Q: The target is a MoaF-like domain-containing protein: MSDFAFAGKVFEIRLDNGVVFRNTYGPGGDKLRYEMIDGATEGGSGTVDLYVGEVAEGVYLVGWNEESGTAVTQVMDFNTKRITAFFSLDEDGGRTGEVHDGTFQEVI

The starting nanobody is: QLQLVESGGGLVQAGGSMRLSCAASGTIFIWLMGWHRQAPGKQRELVAKIVFKKIKYDDSVKGRFTISRDNTKNTVYLQMNSLKVEDTAVYYCAAKIFLDNEKEYWGQGTQVTVSS

Here is the predicted structure of the unmutated complex.
């Protein structure tokens, strides 16, 4: 099992736009399965390979690439349980992106 | 799945204005919302779209149409001013979600008819 604080655990991520994700991290800390939680409506999901760096004690930069060319970079701060996520995507041959702030909590 | 419901279409005189609305169901991370139109005998074409904060218009509607989005309600609007007979078409709402970005969702469409 990885020493990363998120390895082998499940979290709910709540973003500032009202979206909630359930994130399941593999025991090696190198894989993530995420799913949008949308009440009675099926949300989308994905499984991705992670690129991780600890940038300060208990603070992780966690990134991944989607097959579509979308890239996501997150900073997870386990000291405060806050997350900042940058979403980058290509549309019409140009790059655009947006930052969202949120919180996370472990699902036990 | 995601459902899109358009409203606001109808008959309008040339030179007039009309506002279309499209509401998306559920709390879903929608990163693209926009409008397309299809005139009789023509292919469906982009009118306007919003991708995060970036907006794009077809050249034929620039300066006359304004797209806007209320993210708190997952609703996109199209304000159409200085309408021309050639704007007559069925207008379709479109959306893409974060986790399924190769799939585009469409509404059933709303008719806009511009009379001379």
């Amino acid at each position: 099992m990885s020493d990363f604080a998120f390895a082998g655990k499940v979290f709910e991520i709540r973003l500032d736009n009202g979206v909630v994700f359930r994130n399941t991290y593999g025991p090696g800390g190198d894989k993530l399965r995420y799913e949008m939680i949308d009440g009675a409506t099926e949300g989308g999901s994905g499984t991705v390979d992670l690129y991780v760096g600890e940038v300060a004690e208990g603070v992780y930069l966690v990134g991944w690439n989607e097959e579509s060319g979308t890239a996501v970079t997150q900073v997870m701060d386990f000291n405060t349980k806050r997350i900042t996520a940058f979403f980058s995507l290509d549309e019409d041959g140009g790059r655009t992106g947006e930052v969202h702030d949120g919180t996370f909590q472990e699902v036990i | 799945q995601l459902q899109l419901v358009e409203s606001g279409g109808g008959l309008v005189q040339a030179g007039g204005s009309m506002r279309l609305s499209c509401a998306a169901s559920g709390t879903i991370f929608i990163w693209l919302m926009g409008w397309h139109r299809q005139a009789p005998g023509k292919q469906r074409e982009l009118v306007a779209k919003i991708v995060f904060k970036k907006i794009k218009y077809d050249d034929s509607v620039k300066g006359r149409f304004t797209i806007s989005r209320d993210n708190t309600k997952n609703t996109v609007y199209l304000q159409m001013n200085s309408l021309k007979v050639e704007d007559t078409a069925v207008y379709y709402c479109a959306a893409k979600i974060f986790l399924d970005n190769e799939k585009e969702y469409w509404g059933q469409g709303t008719q806009v008819t511009v009379s001379s």

A: All structures and binding effects here are computed predictions, not measurements.

Q: What does the binder swap Trp31Phe do?

A: Predicted affinity is about unchanged, so the starting design stays. In CDR1, Trp31 rests against target Thr70 and Leu89. The smaller ring keeps Leu89, while binder Phe98 picks up Thr70, which may offset contacts lost elsewhere.

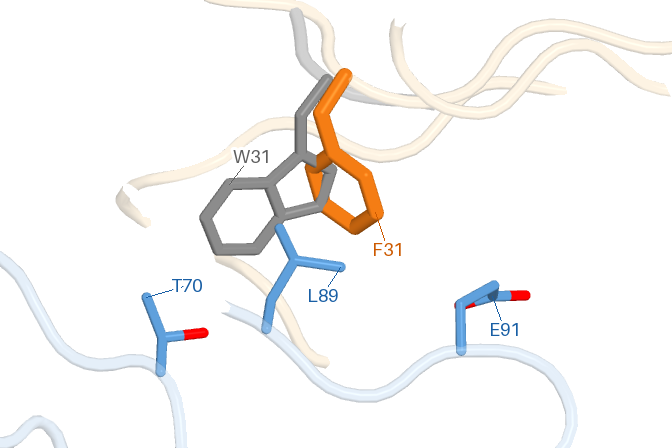
Trp31Phe is shown with the old side chain gray, the new one orange, and target Thr70, Leu89 and Glu91 blue. Here and below, any dashes link polar atoms that lie close in one sampled model; only those that persist from model to model count as bonds in the text.

Q: And Val51Asn?

A: Predicted affinity falls. Val51 in CDR2 sits against target Leu89, Glu91 and Thr96. The variant cannot be placed reliably, but a polar amide probably suits this strand surface less well.

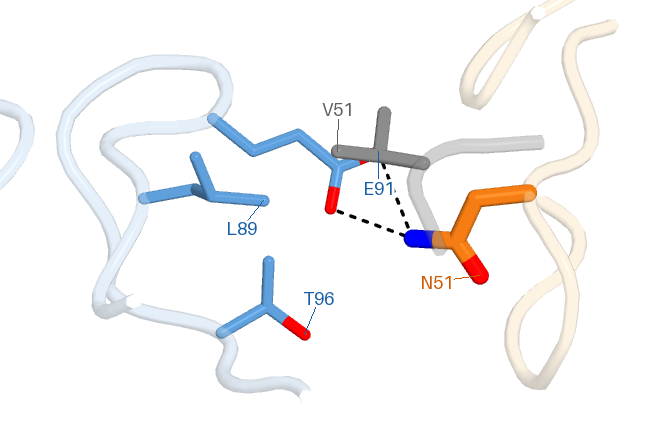
Val51Asn is shown with target Leu89, Glu91 and Thr96.

Q: What about Trp31Phe + Asn101Asp?

A: The predicted effect is neutral, and neither swap is kept. In CDR3, Asn101 hydrogen-bonds to target Ser68, and aspartate also reaches Thr70. Phe31 again gives up target Thr70, and the extra bond brings no evident net gain.

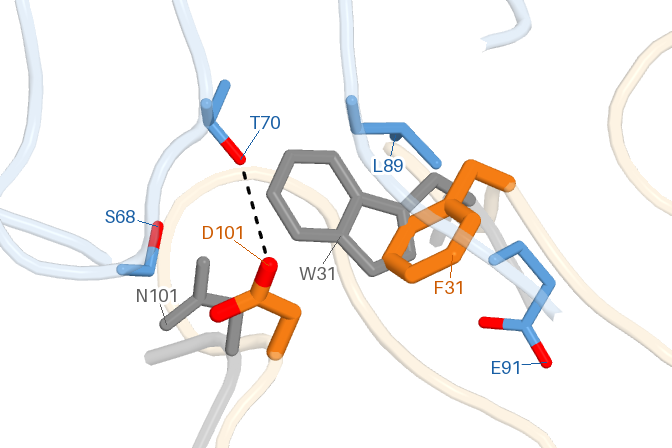
Trp31Phe + Asn101Asp appears with target Ser68, Thr70 and Leu89.

Q: How does Phe52Lys fare?

A: It is predicted to impair binding. This CDR2 ring lies across target Phe87, Leu89, Gly97 and Glu98. The variant's pose is uncertain, but a flexible, charged chain likely cannot replace that broad packing.

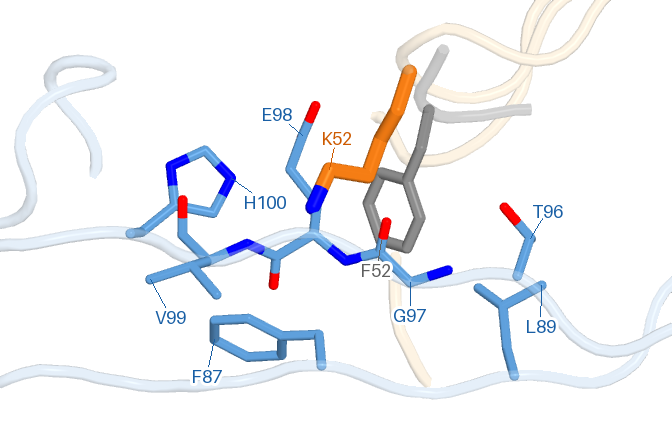
Phe52Lys is overlaid on the earlier pose, with target Phe87, Leu89 and Glu98.

Q: What comes of Phe29Leu + Lys49His?

A: Predicted affinity is lower. Binder Phe29 touches target Val19 and Phe87, while binder Lys49 forms salt bridges with target Glu91 and Asp92. Losing either the ring or the charge could matter, and no dependable model separates them.

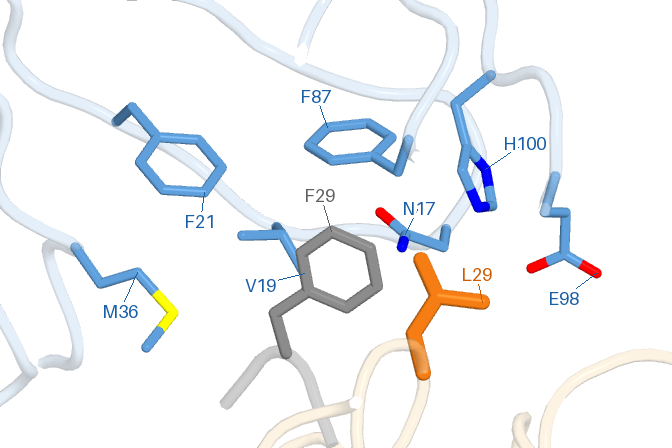
Phe29Leu is overlaid on the earlier pose, with target Val19 and Phe87.

Q: And Trp31Asn?

A: This is expected to be a weaker binder. Its placement is unresolved, but since phenylalanine is tolerated here, target Leu89 seems to need a sizeable nonpolar partner.

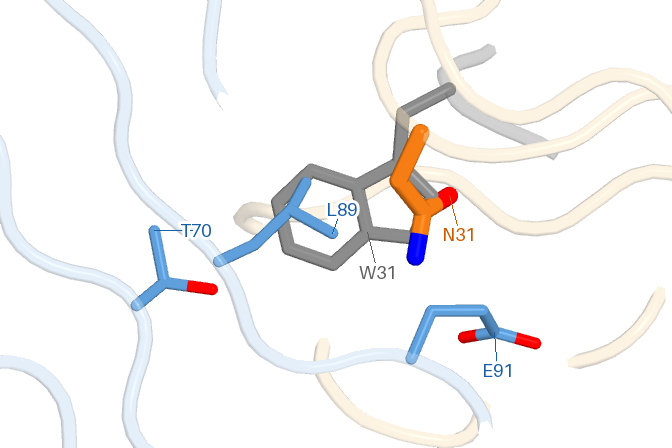
Trp31Asn is shown with target Thr70, Leu89 and Glu91.

Q: What does Phe52Gly do?

A: The predicted effect is negative, and no trustworthy pose emerges. Glycine removes the side chain covering target Phe87 and Leu89, suggesting that lost packing hurts even without an added charge.

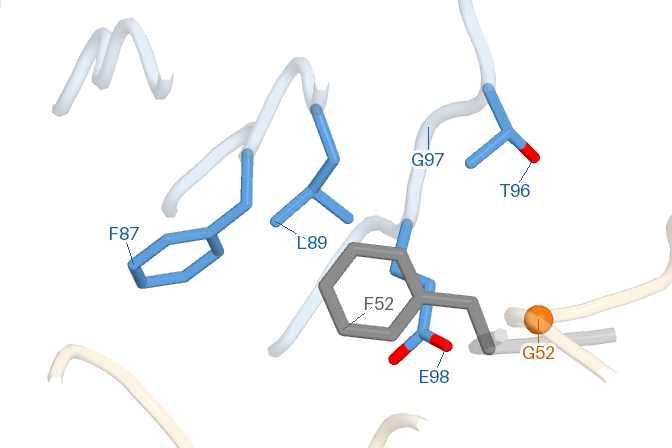
Phe52Gly appears with target Phe87, Leu89 and Gly97.

Q: How about Ile28Arg + Lys53Val?

A: Predicted affinity falls. Binder Ile28 only grazes target Val19, Asp38 and Thr41, and binder Lys53 hardly reaches target Glu98. These light contacts do not explain the loss, and the variant has no reliable pose.

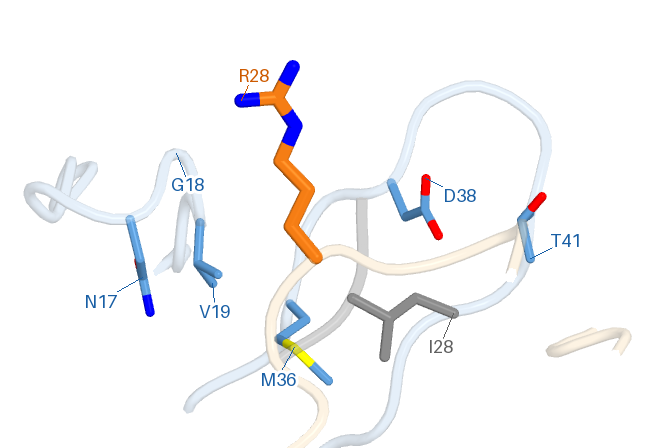
Ile28Arg is overlaid on the earlier pose, with target Val19, Asp38 and Thr41.

Q: What happens with Phe98Tyr?

A: Predicted affinity rises sharply, making this the best design so far. In CDR3, Phe98 nestles against target Phe21, Val72 and Phe87. Tyrosine keeps Phe21 and Phe87, leaves Val72, and hydrogen-bonds to target Glu66. Its hydroxyl plausibly satisfies an acid bordering the aromatic patch. Elsewhere, binder Thr27 gains target Gly18, and binder Trp31 trades target Thr70 for Glu91.

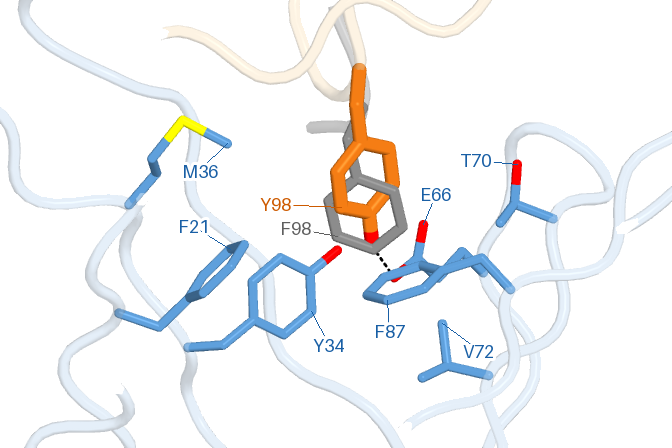
Phe98Tyr is shown with target Phe21, Glu66, Val72 and Phe87.

Q: From that design, what does Tyr98Trp do?

A: Predicted affinity is far lower, so tyrosine stays. The larger ring adds target Tyr34, Trp64 and Val72 but loses the hydrogen bond to Glu66, and binder Phe29, Trp31 and Lys54 lose contacts. Bulk apparently cannot replace a well-placed hydroxyl.

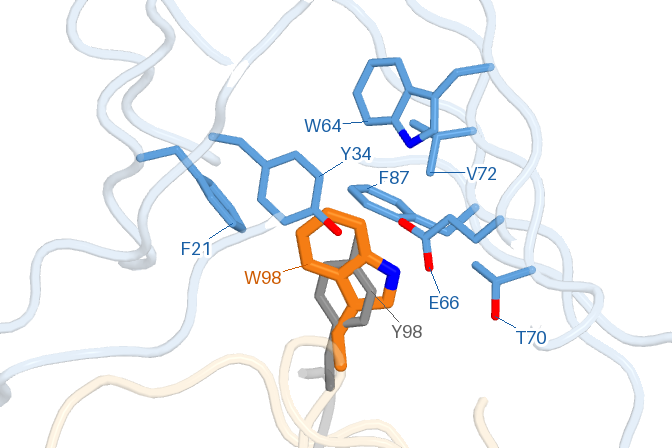
Tyr98Trp appears with target Tyr34, Trp64, Glu66 and Val72.

Q: And Val51Lys?

A: It is predicted to impair binding severely. Valine now sits against target Glu91 and Thr96. Lysine might seem to suit the acid, but it yields no convincing pose, perhaps because the spot needs something compact and nonpolar.

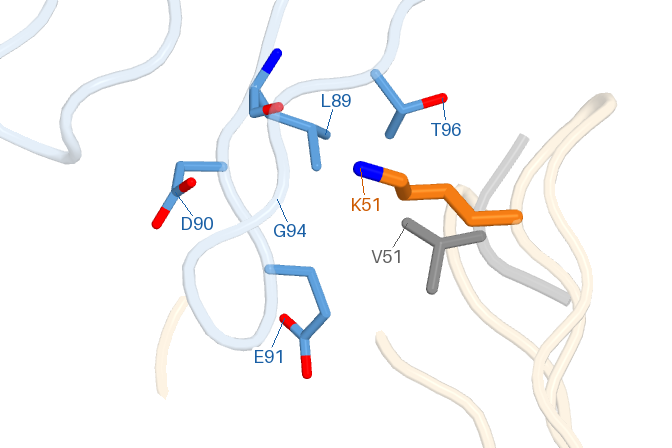
Val51Lys is overlaid on the earlier pose, with target Glu91 and Thr96.

Q: How does the Phe52Tyr trial go?

A: Predicted affinity falls. Phenylalanine spans target Phe87, Leu89, Thr96, Gly97 and Glu98, whereas tyrosine retains only Glu98. The hydroxyl may push the ring off the hydrophobic patch. Binder Lys49 also loses its salt bridge to target Asp92.

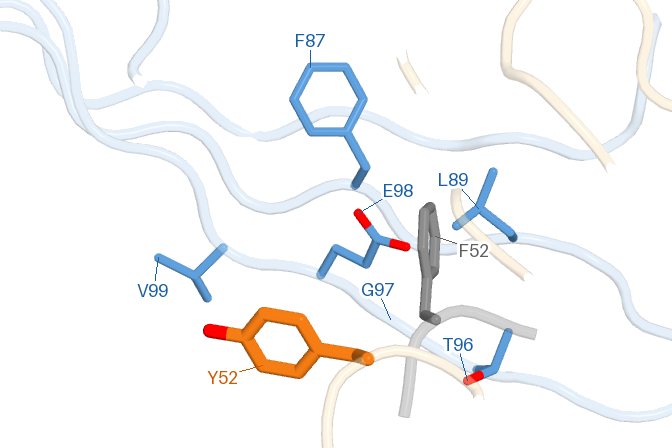
Phe52Tyr is shown with target Phe87, Leu89 and Glu98.

Q: What about Thr27Asn?

A: The predicted effect is negative. In CDR1, Thr27 leans on target Gly18 and Val19, while asparagine hydrogen-bonds to the backbone of target Asn17. The binder shifts, parting its Trp31 from target Leu89 and Glu91, and its Tyr98 from target Phe21. Those losses may outweigh the new contacts.

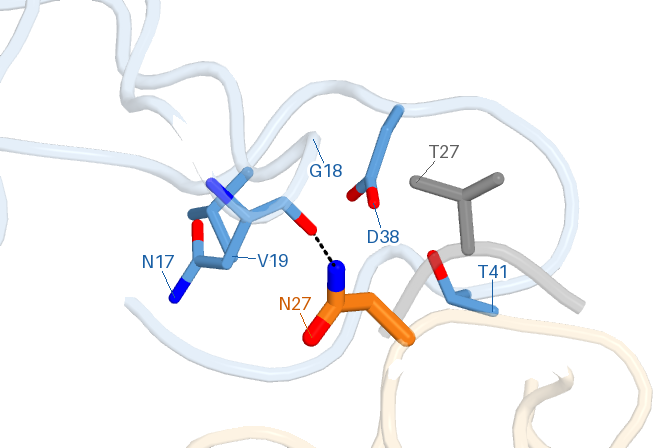
Thr27Asn appears with target Asn17, Gly18 and Val19.

Q: And Val51Ser?

A: A weaker binder is expected. Serine gives up target Glu91 and Thr96 and merely brushes Glu98. The pose moves, and binder Leu32 also loses target Glu91. Being small seems insufficient without valine's nonpolar surface.

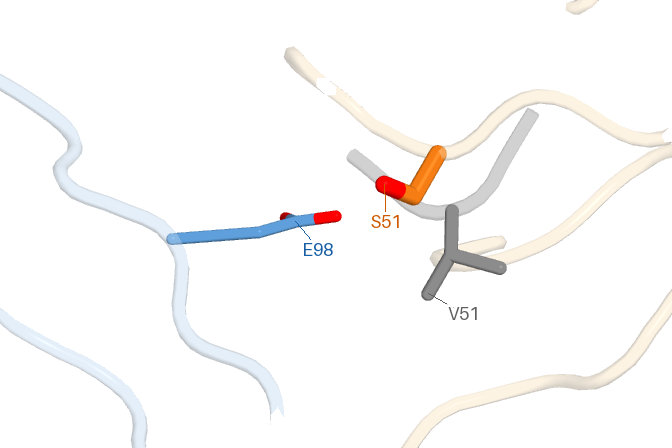
Val51Ser is shown with target Glu98, the old binder overlaid on the new pose.

Q: What does Ile28Tyr + Lys53Arg do?

A: The pair is predicted to improve binding and joins Tyr98 in the best design so far. Where Ile28 skims target Val19 and Thr41, tyrosine settles against Ala40 in a target loop. Arg53 stays peripheral, grazing target Glu98 as well as Thr96. The ring's reach may help, but neither swap is tested alone.

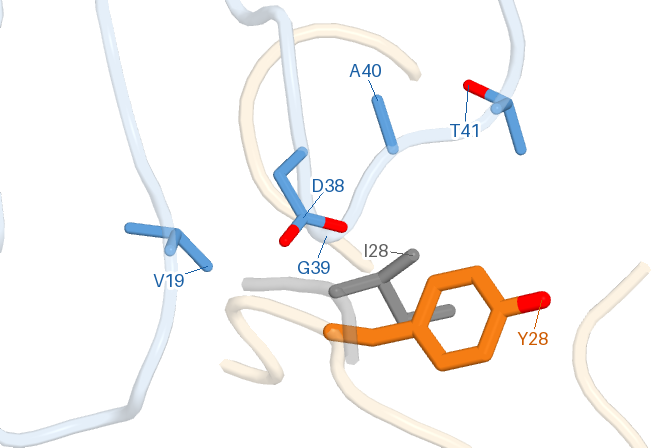
Ile28Tyr appears with target Val19, Ala40 and Thr41.

Q: On that background, how does Leu99Arg fare?

A: Predicted affinity holds about level, so leucine stays. In CDR3, Leu99 contacts target Tyr34, Met36 and Gly44. Arginine keeps Tyr34 and Met36 and forms a salt bridge with target Glu66, while binder Phe29 loses target Val19. The gains and losses may cancel.

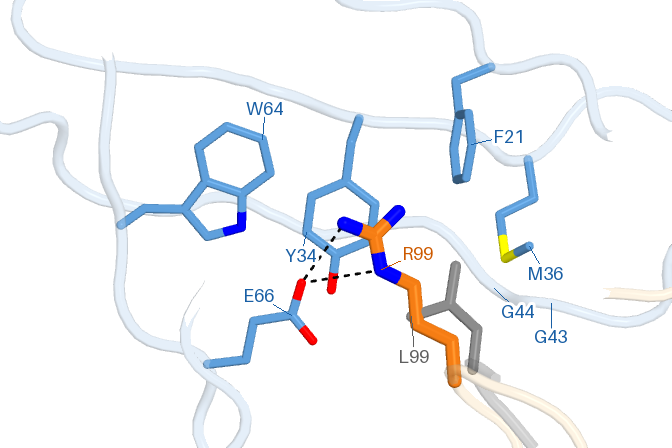
Leu99Arg is shown with target Tyr34, Met36 and Glu66.

Q: What does Trp31Phe do in this setting?

A: Predicted affinity is higher, and the swap is kept. Phe31 holds target Leu89 but releases Glu91, which also loses its salt bridge to binder Lys49. Binder Tyr98 gains target Thr70. The contacts do not clearly explain the gain, but the earlier neutral result suggests it depends on the other swaps now present.

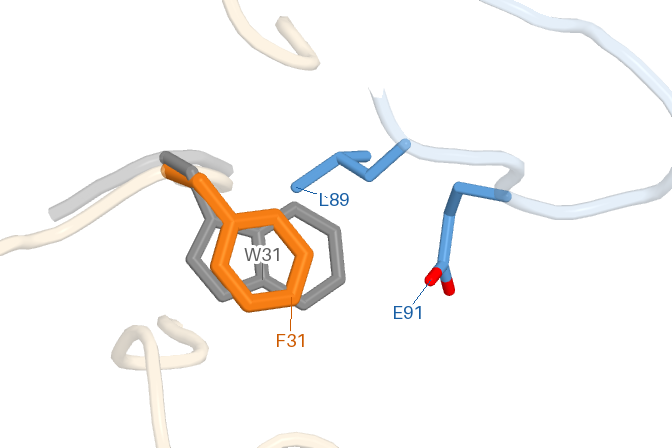
Trp31Phe appears with target Leu89 and Glu91.

Q: Which design comes out best overall?

A: The one carrying Ile28Tyr + Trp31Phe + Lys53Arg + Phe98Tyr. Its interface is confidently modelled, and its predicted affinity is far higher than the start's.

Its sequence is: QLQLVESGGGLVQAGGSMRLSCAASGTYFIFLMGWHRQAPGKQRELVAKIVFRKIKYDDSVKGRFTISRDNTKNTVYLQMNSLKVEDTAVYYCAAKIYLDNEKEYWGQGTQVTVSS

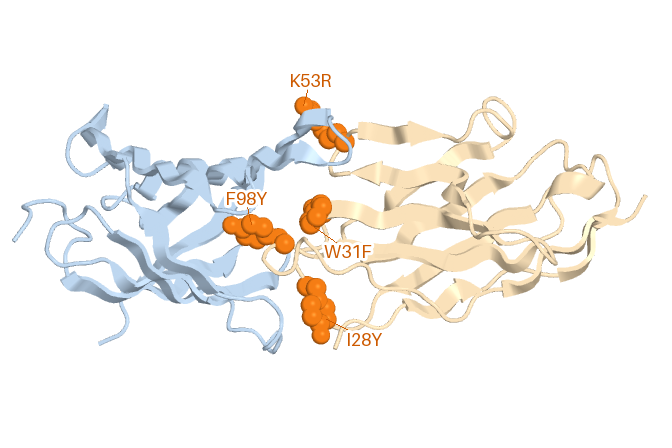
The whole complex shows the target pale blue and the binder pale orange, with side chains that differ from the start as orange spheres.

Q: What does this target want from a binder?

A: The predictions favor aromatic rings over the target's hydrophobic strand residues. Binder Tyr98 gives the clearest gain, meeting target Phe21 and Phe87 while hydrogen-bonding to Glu66. Phenylalanine is favored at binder position 52, over target Phe87 and Leu89, and at 31 once the other swaps are present. Binder position 51 does best with compact, nonpolar valine.

Around that core, binder Thr27, Phe29 and Leu99 add packing, while binder Lys49 and Lys96 pair with target Asp92 and Glu91, respectively. Binder Tyr28 and Arg53 are supported only as a pair.

On the binder, the predictions disfavor polar or charged residues at 51, lysine, glycine or even tyrosine at 52, asparagine at 27 or 31, and tryptophan at 98. A new hydrogen bond or salt bridge seems to help only when the surrounding packing largely survives.